# Designing a helical minibinder against pseudoazurin

A binder for this site on pseudoazurin, a copper-containing electron carrier from Alphaproteobacteria, has to reconcile two kinds of chemistry. Methionine, phenylalanine and proline side chains offer nonpolar surface to bury, but they lie among lysine, serine and histidine residues that need either water or a polar partner. Much of this mixed surface is formed by loops, against which a 64-residue binder must fit its helices.

Target sequence: MIGRIALAATMMATAMGFAQAADHEIRMLNKGAGGFMVFEPAFIQAAVGDTVTFVPTDKSHDAGSITGMAPAGSMPFRGKINEKLTVKLDAEGLYGVKCTPHYGMGMVALIAAGKPVNLDEARAVKHPGKAQKAFEALLARAAAAQ

Starting binder sequence: DEEEDLLLFFKKIAKFLLKNGIRKELEKLKKAMKGKSNEEKMKILFKAQDKMMEYKKKKYGDDQ

The two are predicted to dock like this:
């Protein structure tokens, strides 16, 4: 039968489950499933208090917040090129992210921490080039995930 | 699509090279890409981007 080790592992997992923060990893890639110059994944459903780590898997990318696409009370962030950056999601809502050198080419991501409370504000932001359509799709995903 | 992504990426690199007066590098880039597949062209453009980032670091500092 499932041994005492399996029962103990279940109990330890349950006890450790009281720590609710998770770390989510987003890779910065020259080419991924979504095409060239992508964050992967490009959409994350997270909880308030979680962290997101942007991993510089390929060179010449960064991760930065977008004015008007962050929850009230959140702190803006901007990593250096090639920087591994960890961001804490301290406020509930949508966090829009760009790769600064590739923003107009559509290298963007969207993080939902809890409910998308700033969805209307996030939809109002205008983006250059291919980022406009990319965020329209990501925001539709955030709205649908409720 | 791949061709649109190629064009946008090439235009970005070409704009940088022209703005910084590095026109010989633009001609070398065009020549290297001629007759290549889209995937090979993208690899060439990524190498050019790496050089562009090194140029920016050298010109604007080494805090990157």
């Amino acid at each position: 039968m499932i041994g005492r080790i399996a029962l103990a592992a279940t109990m330890m997992a349950t006890a450790m489950g009281f720590a609710q923060a998770a770390d989510h990893e987003i890779r910065m890639l020259n080419k991924g499933a979504g095409g060239f110059m992508v964050f992967e994944p490009a959409f994350i459903q997270a909880a308030v208090g979680d962290t997101v780590t942007f991993v510089p898997t390929d060179k010449s990318h960064d991760a930065g917040s977008i004015t008007g696409m962050a929850p009230a009370g959140s702190m803006p962030f901007r990593g250096k090129i090639n920087e591994k950056l960890t961001v804490k999601l301290d406020a509930e809502g949508l966090y829009g992210v760009k790769c600064t050198p590739h923003y107009g080419m559509g290298m963007v991501a969207l993080i939902a921490a809890g409910k998308p409370v700033n969805l209307d504000e996030a939809r109002a932001v205008k983006h250059p080039g291919k980022a406009q359509k990319a965020f329209e799709a990501l925001l539709a995903r955030a709205a649908a995930a409720q | 699509d791949e061709e649109e992504d190629l064009l946008l990426f090439f235009k970005k690199i070409a704009k940088f090279l022209l703005k910084n007066g590095i026109r010989k590098e633009l001609e070398k880039l065009k020549k290297a890409m001629k007759g290549k597949s889209n995937e090979e062209k993208m690899k060439i453009l990524f190498k050019a981007q790496d050089k562009m980032m090194e140029y920016k670091k050298k010109k604007y500092g080494d805090d990157q």

All structures and binding changes described here come from a computational model that scores predicted interfaces, and none is measured. Each design is built from, and compared with, the parent sequence, meaning the best one found up to that point.

## D50R

D50R leaves predicted binding about unchanged. Asp50, on the binder's third helix, hydrogen-bonds to target Ser60, whereas arginine only grazes that residue. The hydrogen bond therefore seems dispensable or easily compensated, and the parent sequence keeps its aspartate.

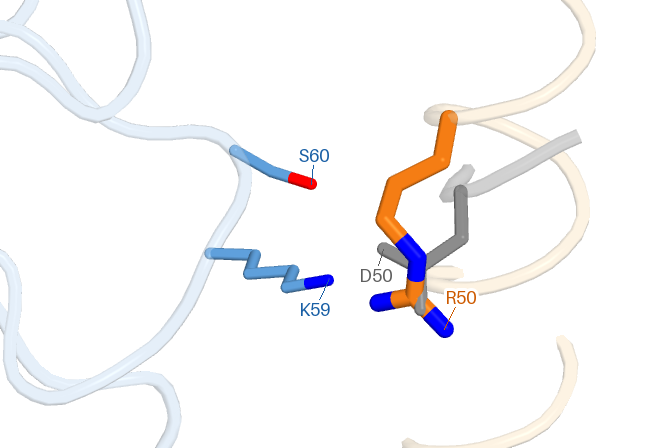
D50R beside target Lys59 and Ser60, with the old side chain in gray, the new one in orange and target residues in blue. Here and below, any dashes link polar atoms that lie close in one sampled model; the text goes by what most predictions agree on, which may be fewer bonds.

## Q49Y

Q49Y brings a large predicted loss. Binder Gln49, also on helix 3, rests against target Ser60 and hydrogen-bonds to His102. With tyrosine, the model cannot place the binder reliably. A rigid aromatic ring may be unable to reproduce the hydrogen-bonding geometry of the slimmer, flexible glutamine.

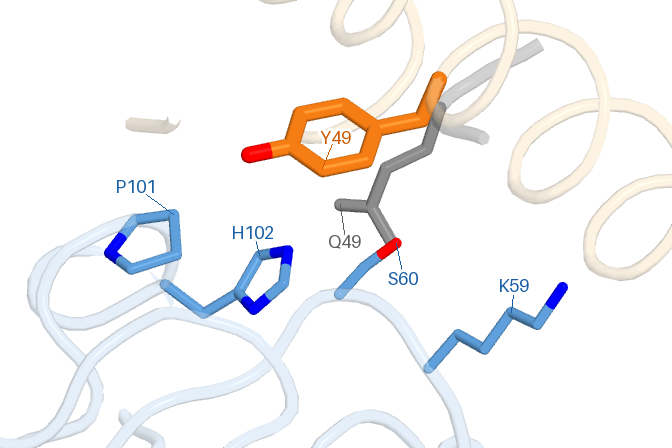
Q49Y with target Lys59, Ser60, Pro101 and His102.

## D5Y/Q49A

The pair D5Y/Q49A is predicted to impair binding severely, and no dependable binding geometry emerges. Tyrosine removes the salt bridge from Asp5, on binder helix 1, to target Lys130, while alanine cannot supply the hydrogen bond from position 49 to target His102. Either mutation, or both, could be responsible.

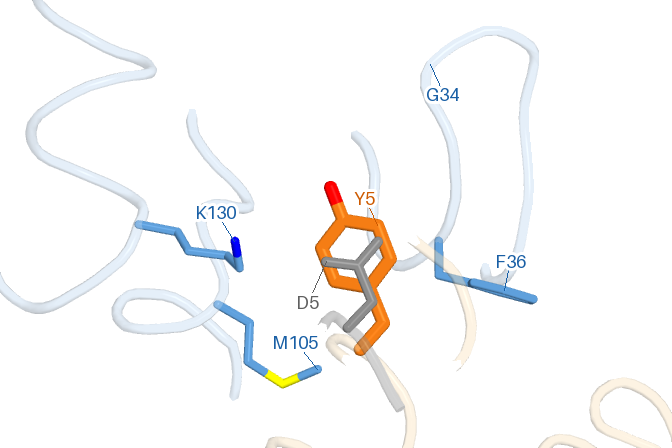
D5Y with target Gly34, Phe36, Met105 and Lys130.

## F9N

With F9N, the modelled interaction gets much weaker. Phe9 projects from binder helix 1 onto target Met37 and Met105, whose flexible, sulfur-containing side chains suit a nonpolar partner. Asparagine is small and polar and probably covers this patch poorly, although the resulting complex is too uncertain to show it.

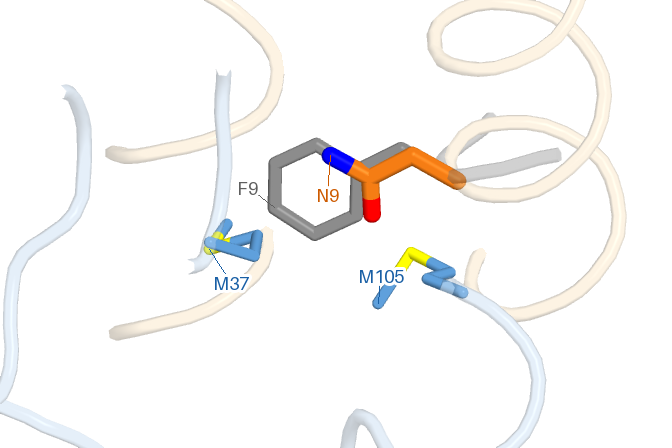
F9N with target Met37 and Met105.

## F9Y

For F9Y, predicted binding is weaker, and the binder's placement is again unclear. Tyrosine keeps the ring that meets the target methionines, which may be why it costs less than asparagine. Its hydroxyl, however, adds length and polarity where there may be neither room nor a hydrogen-bonding partner.

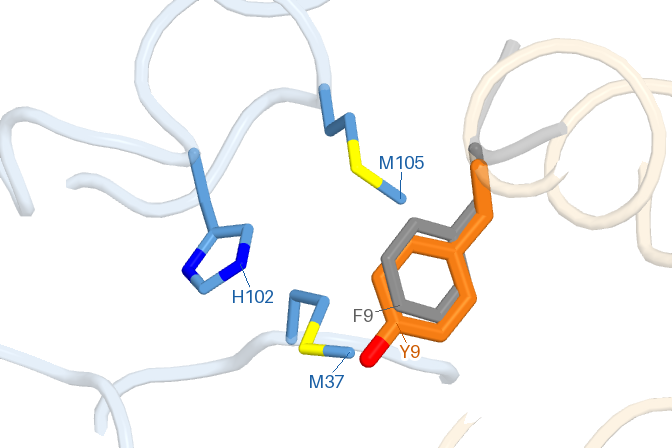
F9Y with target Met37, His102 and Met105.

## D5S

D5S yields a predicted gain. The salt bridge from binder Asp5 to target Lys130 gives way to a hydrogen bond from serine, and the backbone of binder Asp1 gains a hydrogen bond to the same lysine. A small, neutral side chain may let the binder's acidic N-terminus settle more closely around Lys130. This design becomes the parent sequence.

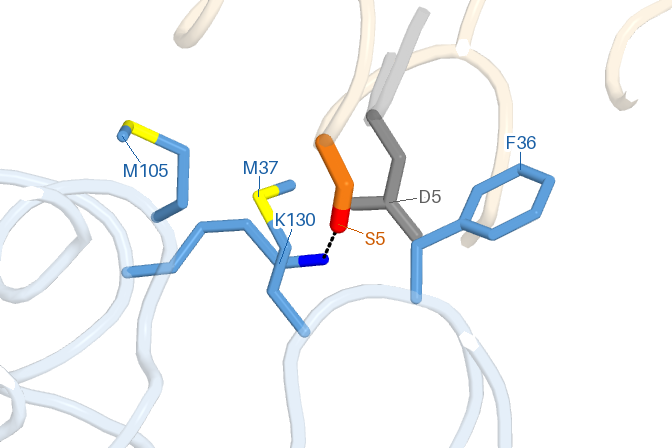
D5S with target Phe36, Met37, Met105 and Lys130.

## E2F

E2F is far inferior by the score. In the current parent sequence, Glu2 on helix 1 lies against target Phe36 and forms a salt bridge with Lys31. Phenylalanine could in principle pair with the target's ring, yet the model finds no convincing arrangement. Losing the charge and adding a bulky, hydrophobic group near the helix end are both plausible causes.

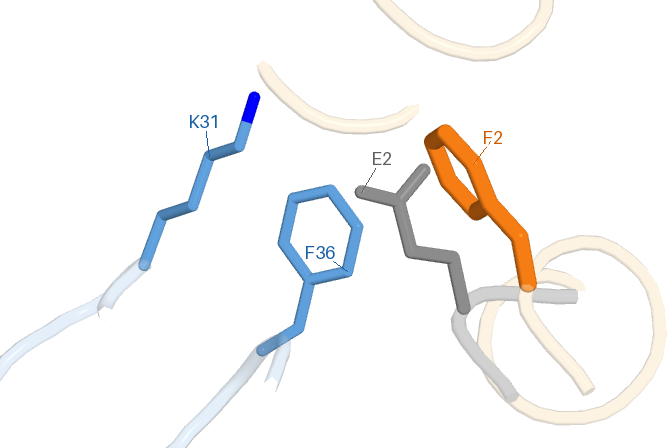
E2F with target Lys31 and Phe36.

## E2Q/F46E

Together, E2Q/F46E make predicted binding much weaker and leave the docking uncertain. Glutamine neutralizes the binder's partner for target Lys31. Glutamate replaces Phe46, a helix 3 ring that here contacts target Asn30, Met37, Ser60, His61 and His102. Burying a charge in that position is likely to be costly, but this design cannot separate the two effects.

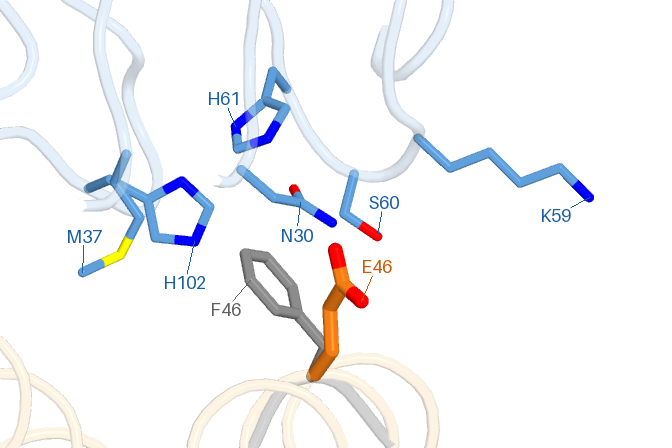
F46E, with the variant laid onto the earlier design's pose, among target Asn30, Met37, Lys59, Ser60, His61 and His102.

## L8E

L8E is predicted to impair binding greatly. Leu8, on binder helix 1, lies against both Met105 and Lys130 of the target. Glutamate retains only the methionine contact and forms no salt bridge with the lysine. Leucine probably benefits from the hydrocarbon stem of Lys130, a reminder that a nearby lysine does not always call for an acid.

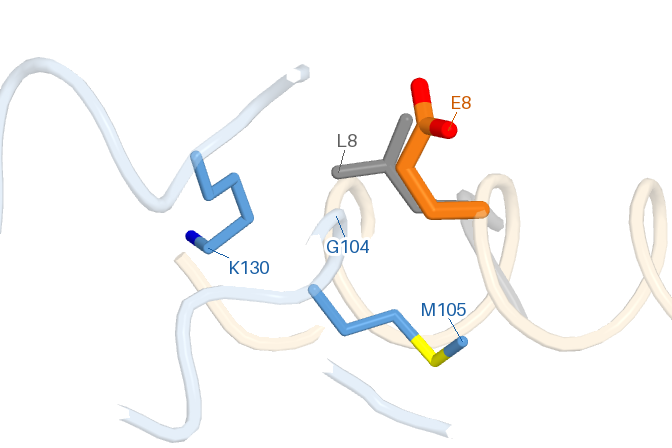
L8E with target Gly104, Met105 and Lys130.

## N38T/Q49E

With N38T/Q49E, the modelled interaction gets stronger. Thr38, at the start of binder helix 3, touches target Phe36 as asparagine did, and Glu49 preserves the hydrogen bond and packing with target His102. Binder Phe9 loses a contact with that histidine.

Glutamate has nearly the shape of glutamine, and its carboxylate could be a better hydrogen-bond acceptor. The contacts reveal no clear source for the gain, however, so it belongs to the pair. Both mutations enter the parent sequence.

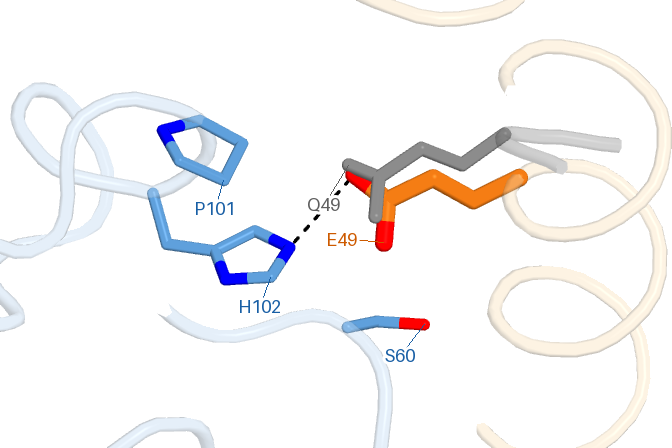
Q49E with target Ser60, Pro101 and His102.

## L8F

L8F produces a large predicted loss. The ring keeps target Met105 and reaches Gly104, but gives up Lys130. Binder Glu4 also loses Lys130, and binder Met42 loses target Met37. New contacts from binder Phe46 to target Phe36 and from Glu49 to Ser60 evidently do not compensate.

Both replacements of Leu8 thus forfeit its contact with the lysine, suggesting that the position needs leucine's shape as well as its hydrophobicity.

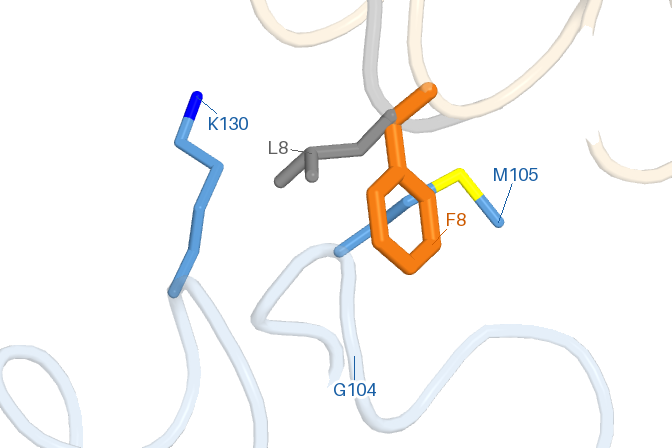
L8F with target Gly104, Met105 and Lys130.

## F9L

For F9L, predicted binding is stronger. Leucine keeps target Met105 but no longer reaches Met37. Elsewhere, binder Lys12 gains contact with Met105, Phe46 with Phe36 and Glu49 with Ser60, while the salt bridge from binder Glu2 to Lys31 and the contact from Met42 to Met37 disappear.

A smaller side chain may allow the helices to seat more comfortably. Read alongside asparagine and tyrosine, the result suggests that position 9 needs to be nonpolar but need not be aromatic. Leu9 is carried forward.

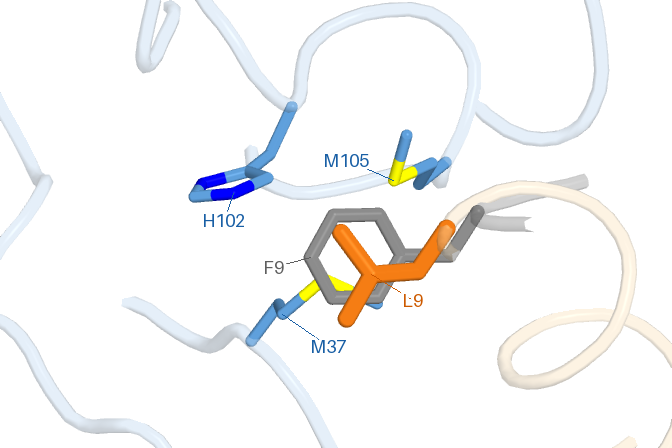
F9L with target Met37, His102 and Met105.

## F46L

F46L makes the modelled interaction much weaker. Binder Phe46 spans target Asn30, Phe36 and Met37, and leucine falls short of Phe36. The contacts from binder Lys12 to Met105, Glu49 to Ser60 and Asp50 to Lys59 also go, although Glu2 recovers its salt bridge with Lys31 and Thr38 touches Phe36.

The exchange that suits position 9 therefore does not transfer to position 46, where a broad ring seems necessary to cover the target loop and hold helix 3 in place.

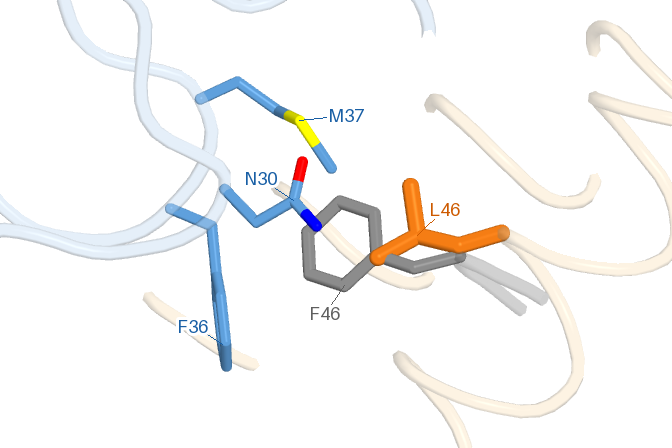
F46L with target Asn30, Phe36 and Met37.

## L7R

L7R has essentially no effect on predicted binding. Although it neighbors Leu8 on binder helix 1, position 7 makes no persistent contact with the target as either leucine or arginine. It presumably points away from the interface, where a charge is tolerated. The parent sequence is retained.

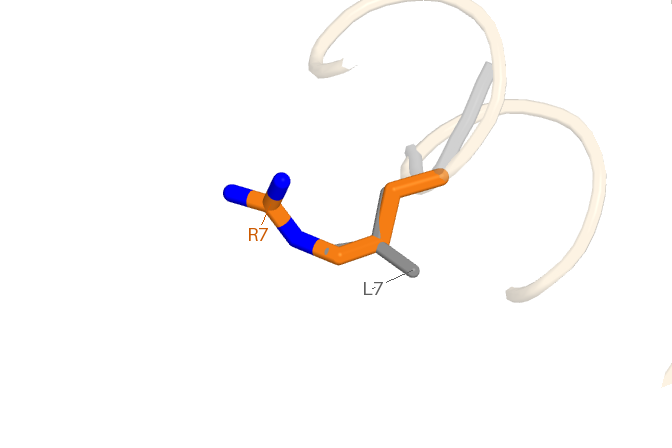
L7R, with no target residue close enough to be drawn.

## S37T

S37T is about level with the parent sequence by the score. Binder Ser37 lies in the loop leading into helix 3, and neither it nor threonine steadily engages the target. Both carry a hydroxyl able to cap a helix, so similar behavior is reasonable. Serine stays.

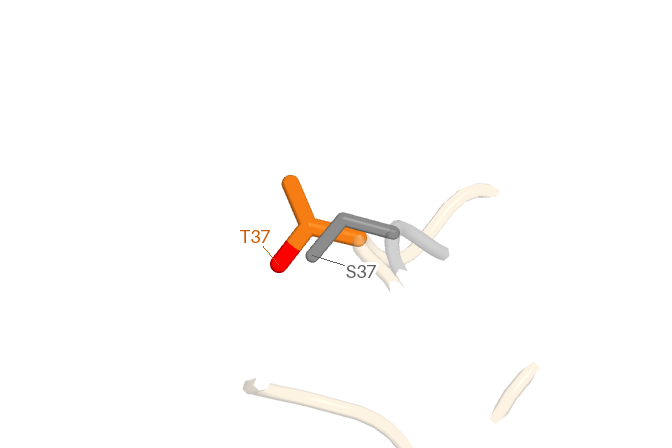
S37T, with no target residue close enough to be drawn.

## T38N

T38N, which restores the starting residue, gives a large predicted loss. Thr38 has no lasting target contact in this parent sequence, whereas asparagine touches target Phe36. Binder Leu6, Leu9 and Met42 gain contacts with target Phe36, Met37 and Asn30, respectively. Meanwhile, binder Phe46 loses Phe36, Glu49 loses Ser60 and Asp50 loses Lys59.

Threonine may act indirectly, by favoring a better placement of helix 3. The reversion shows that Thr38 matters in this background, but leaves the separate contribution of Glu49 unknown.

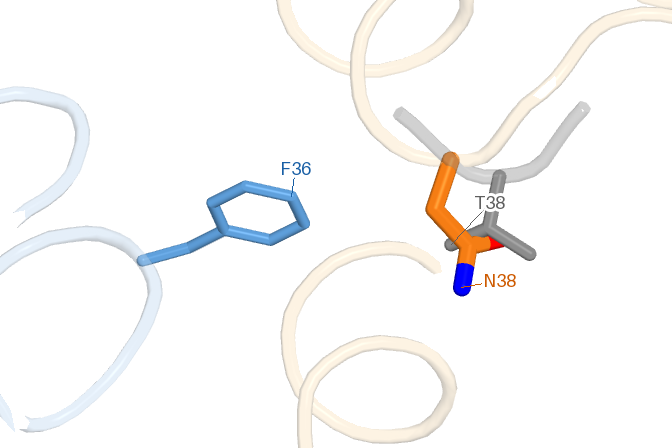
T38N with target Phe36.

## L17K

With L17K, predicted binding is much weaker. Neither side chain at this helix 1 position makes a steady target contact, and the only interface change is a new contact from binder Leu9 to target Met37. The contacts do not explain the loss. Lysine might disturb the packing or charge balance of the binder itself.

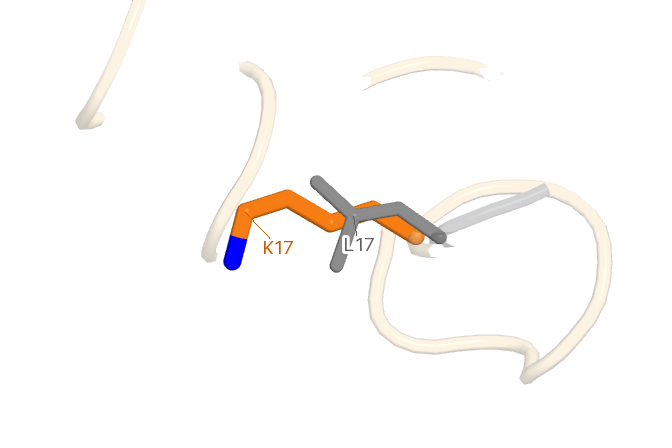
L17K, with no target residue close enough to be drawn.

## L17K/K34E

The combination L17K/K34E leaves the modelled interaction roughly equal to that of the parent sequence. Neither position 17 nor position 34, in a binder loop, holds a contact with the target before or after mutation. K34E appears to offset the penalty of L17K alone, perhaps by countering the added positive charge, though the interface offers no explanation. Neither mutation is kept.

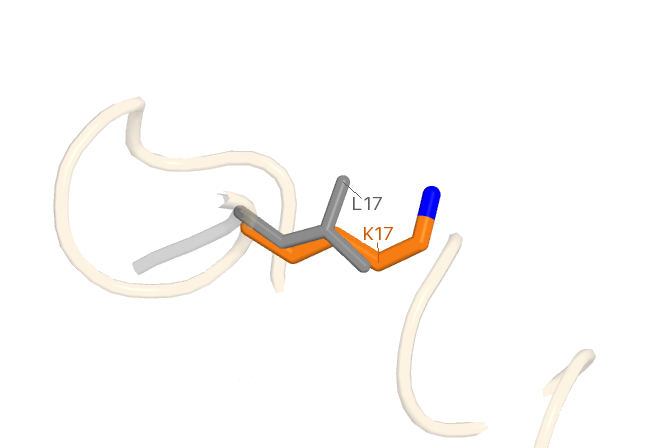
L17K in the double mutant, with no target residue close enough to be drawn.

## The resulting binder

The best design overall carries D5S/F9L/N38T/Q49E. Its predicted binding is much stronger than that of the starting sequence, and its interface is modelled with confidence.

Final binder sequence: DEEESLLLLFKKIAKFLLKNGIRKELEKLKKAMKGKSTEEKMKILFKAEDKMMEYKKKKYGDDQ

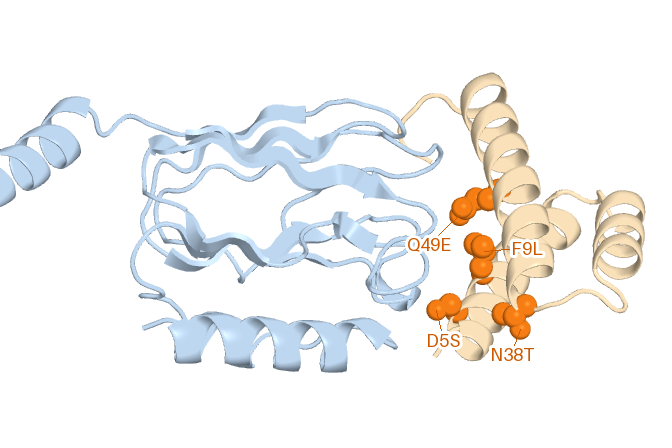
The whole final complex, with the target in pale blue, the binder in pale orange and side chains that differ from the start as orange spheres.

## What the target asks of a binder

The predictions favor nonpolar side chains matched in size to each part of the site. On binder helix 1, Leu8 spans target Met105 and Lys130, and Leu9 also meets Met105. On helix 3, the aromatic Phe46 covers target Asn30, Phe36 and Met37. Binder Met42 against Phe36, and Met53 against Ser60, Ile81 and Pro101, extend this packing, although neither is tested by mutation.

Around these residues, the model prefers a small polar serine at binder position 5 for target Lys130, and a glutamate or glutamine at 49 that can hydrogen-bond to His102. It also favors keeping Glu2 beside target Phe36, and threonine over asparagine at 38. Further polar links in the final model, all untested, join binder Lys12 to the backbone of target Pro101, Glu39 to Lys31 and Asp62 to Lys80. Binder positions 7, 37 and 50 tolerate the replacements tried, without predicted benefit.

The predictions argue against aromatic rings at binder positions 2, 8 and 49, an acid at 8, polar groups at 9, a smaller side chain at 46 and an uncompensated lysine at 17. Overall, they favor close-fitting hydrophobic contacts bordered by well-placed hydrogen bonds, with the reservation that residues away from the target can also matter greatly.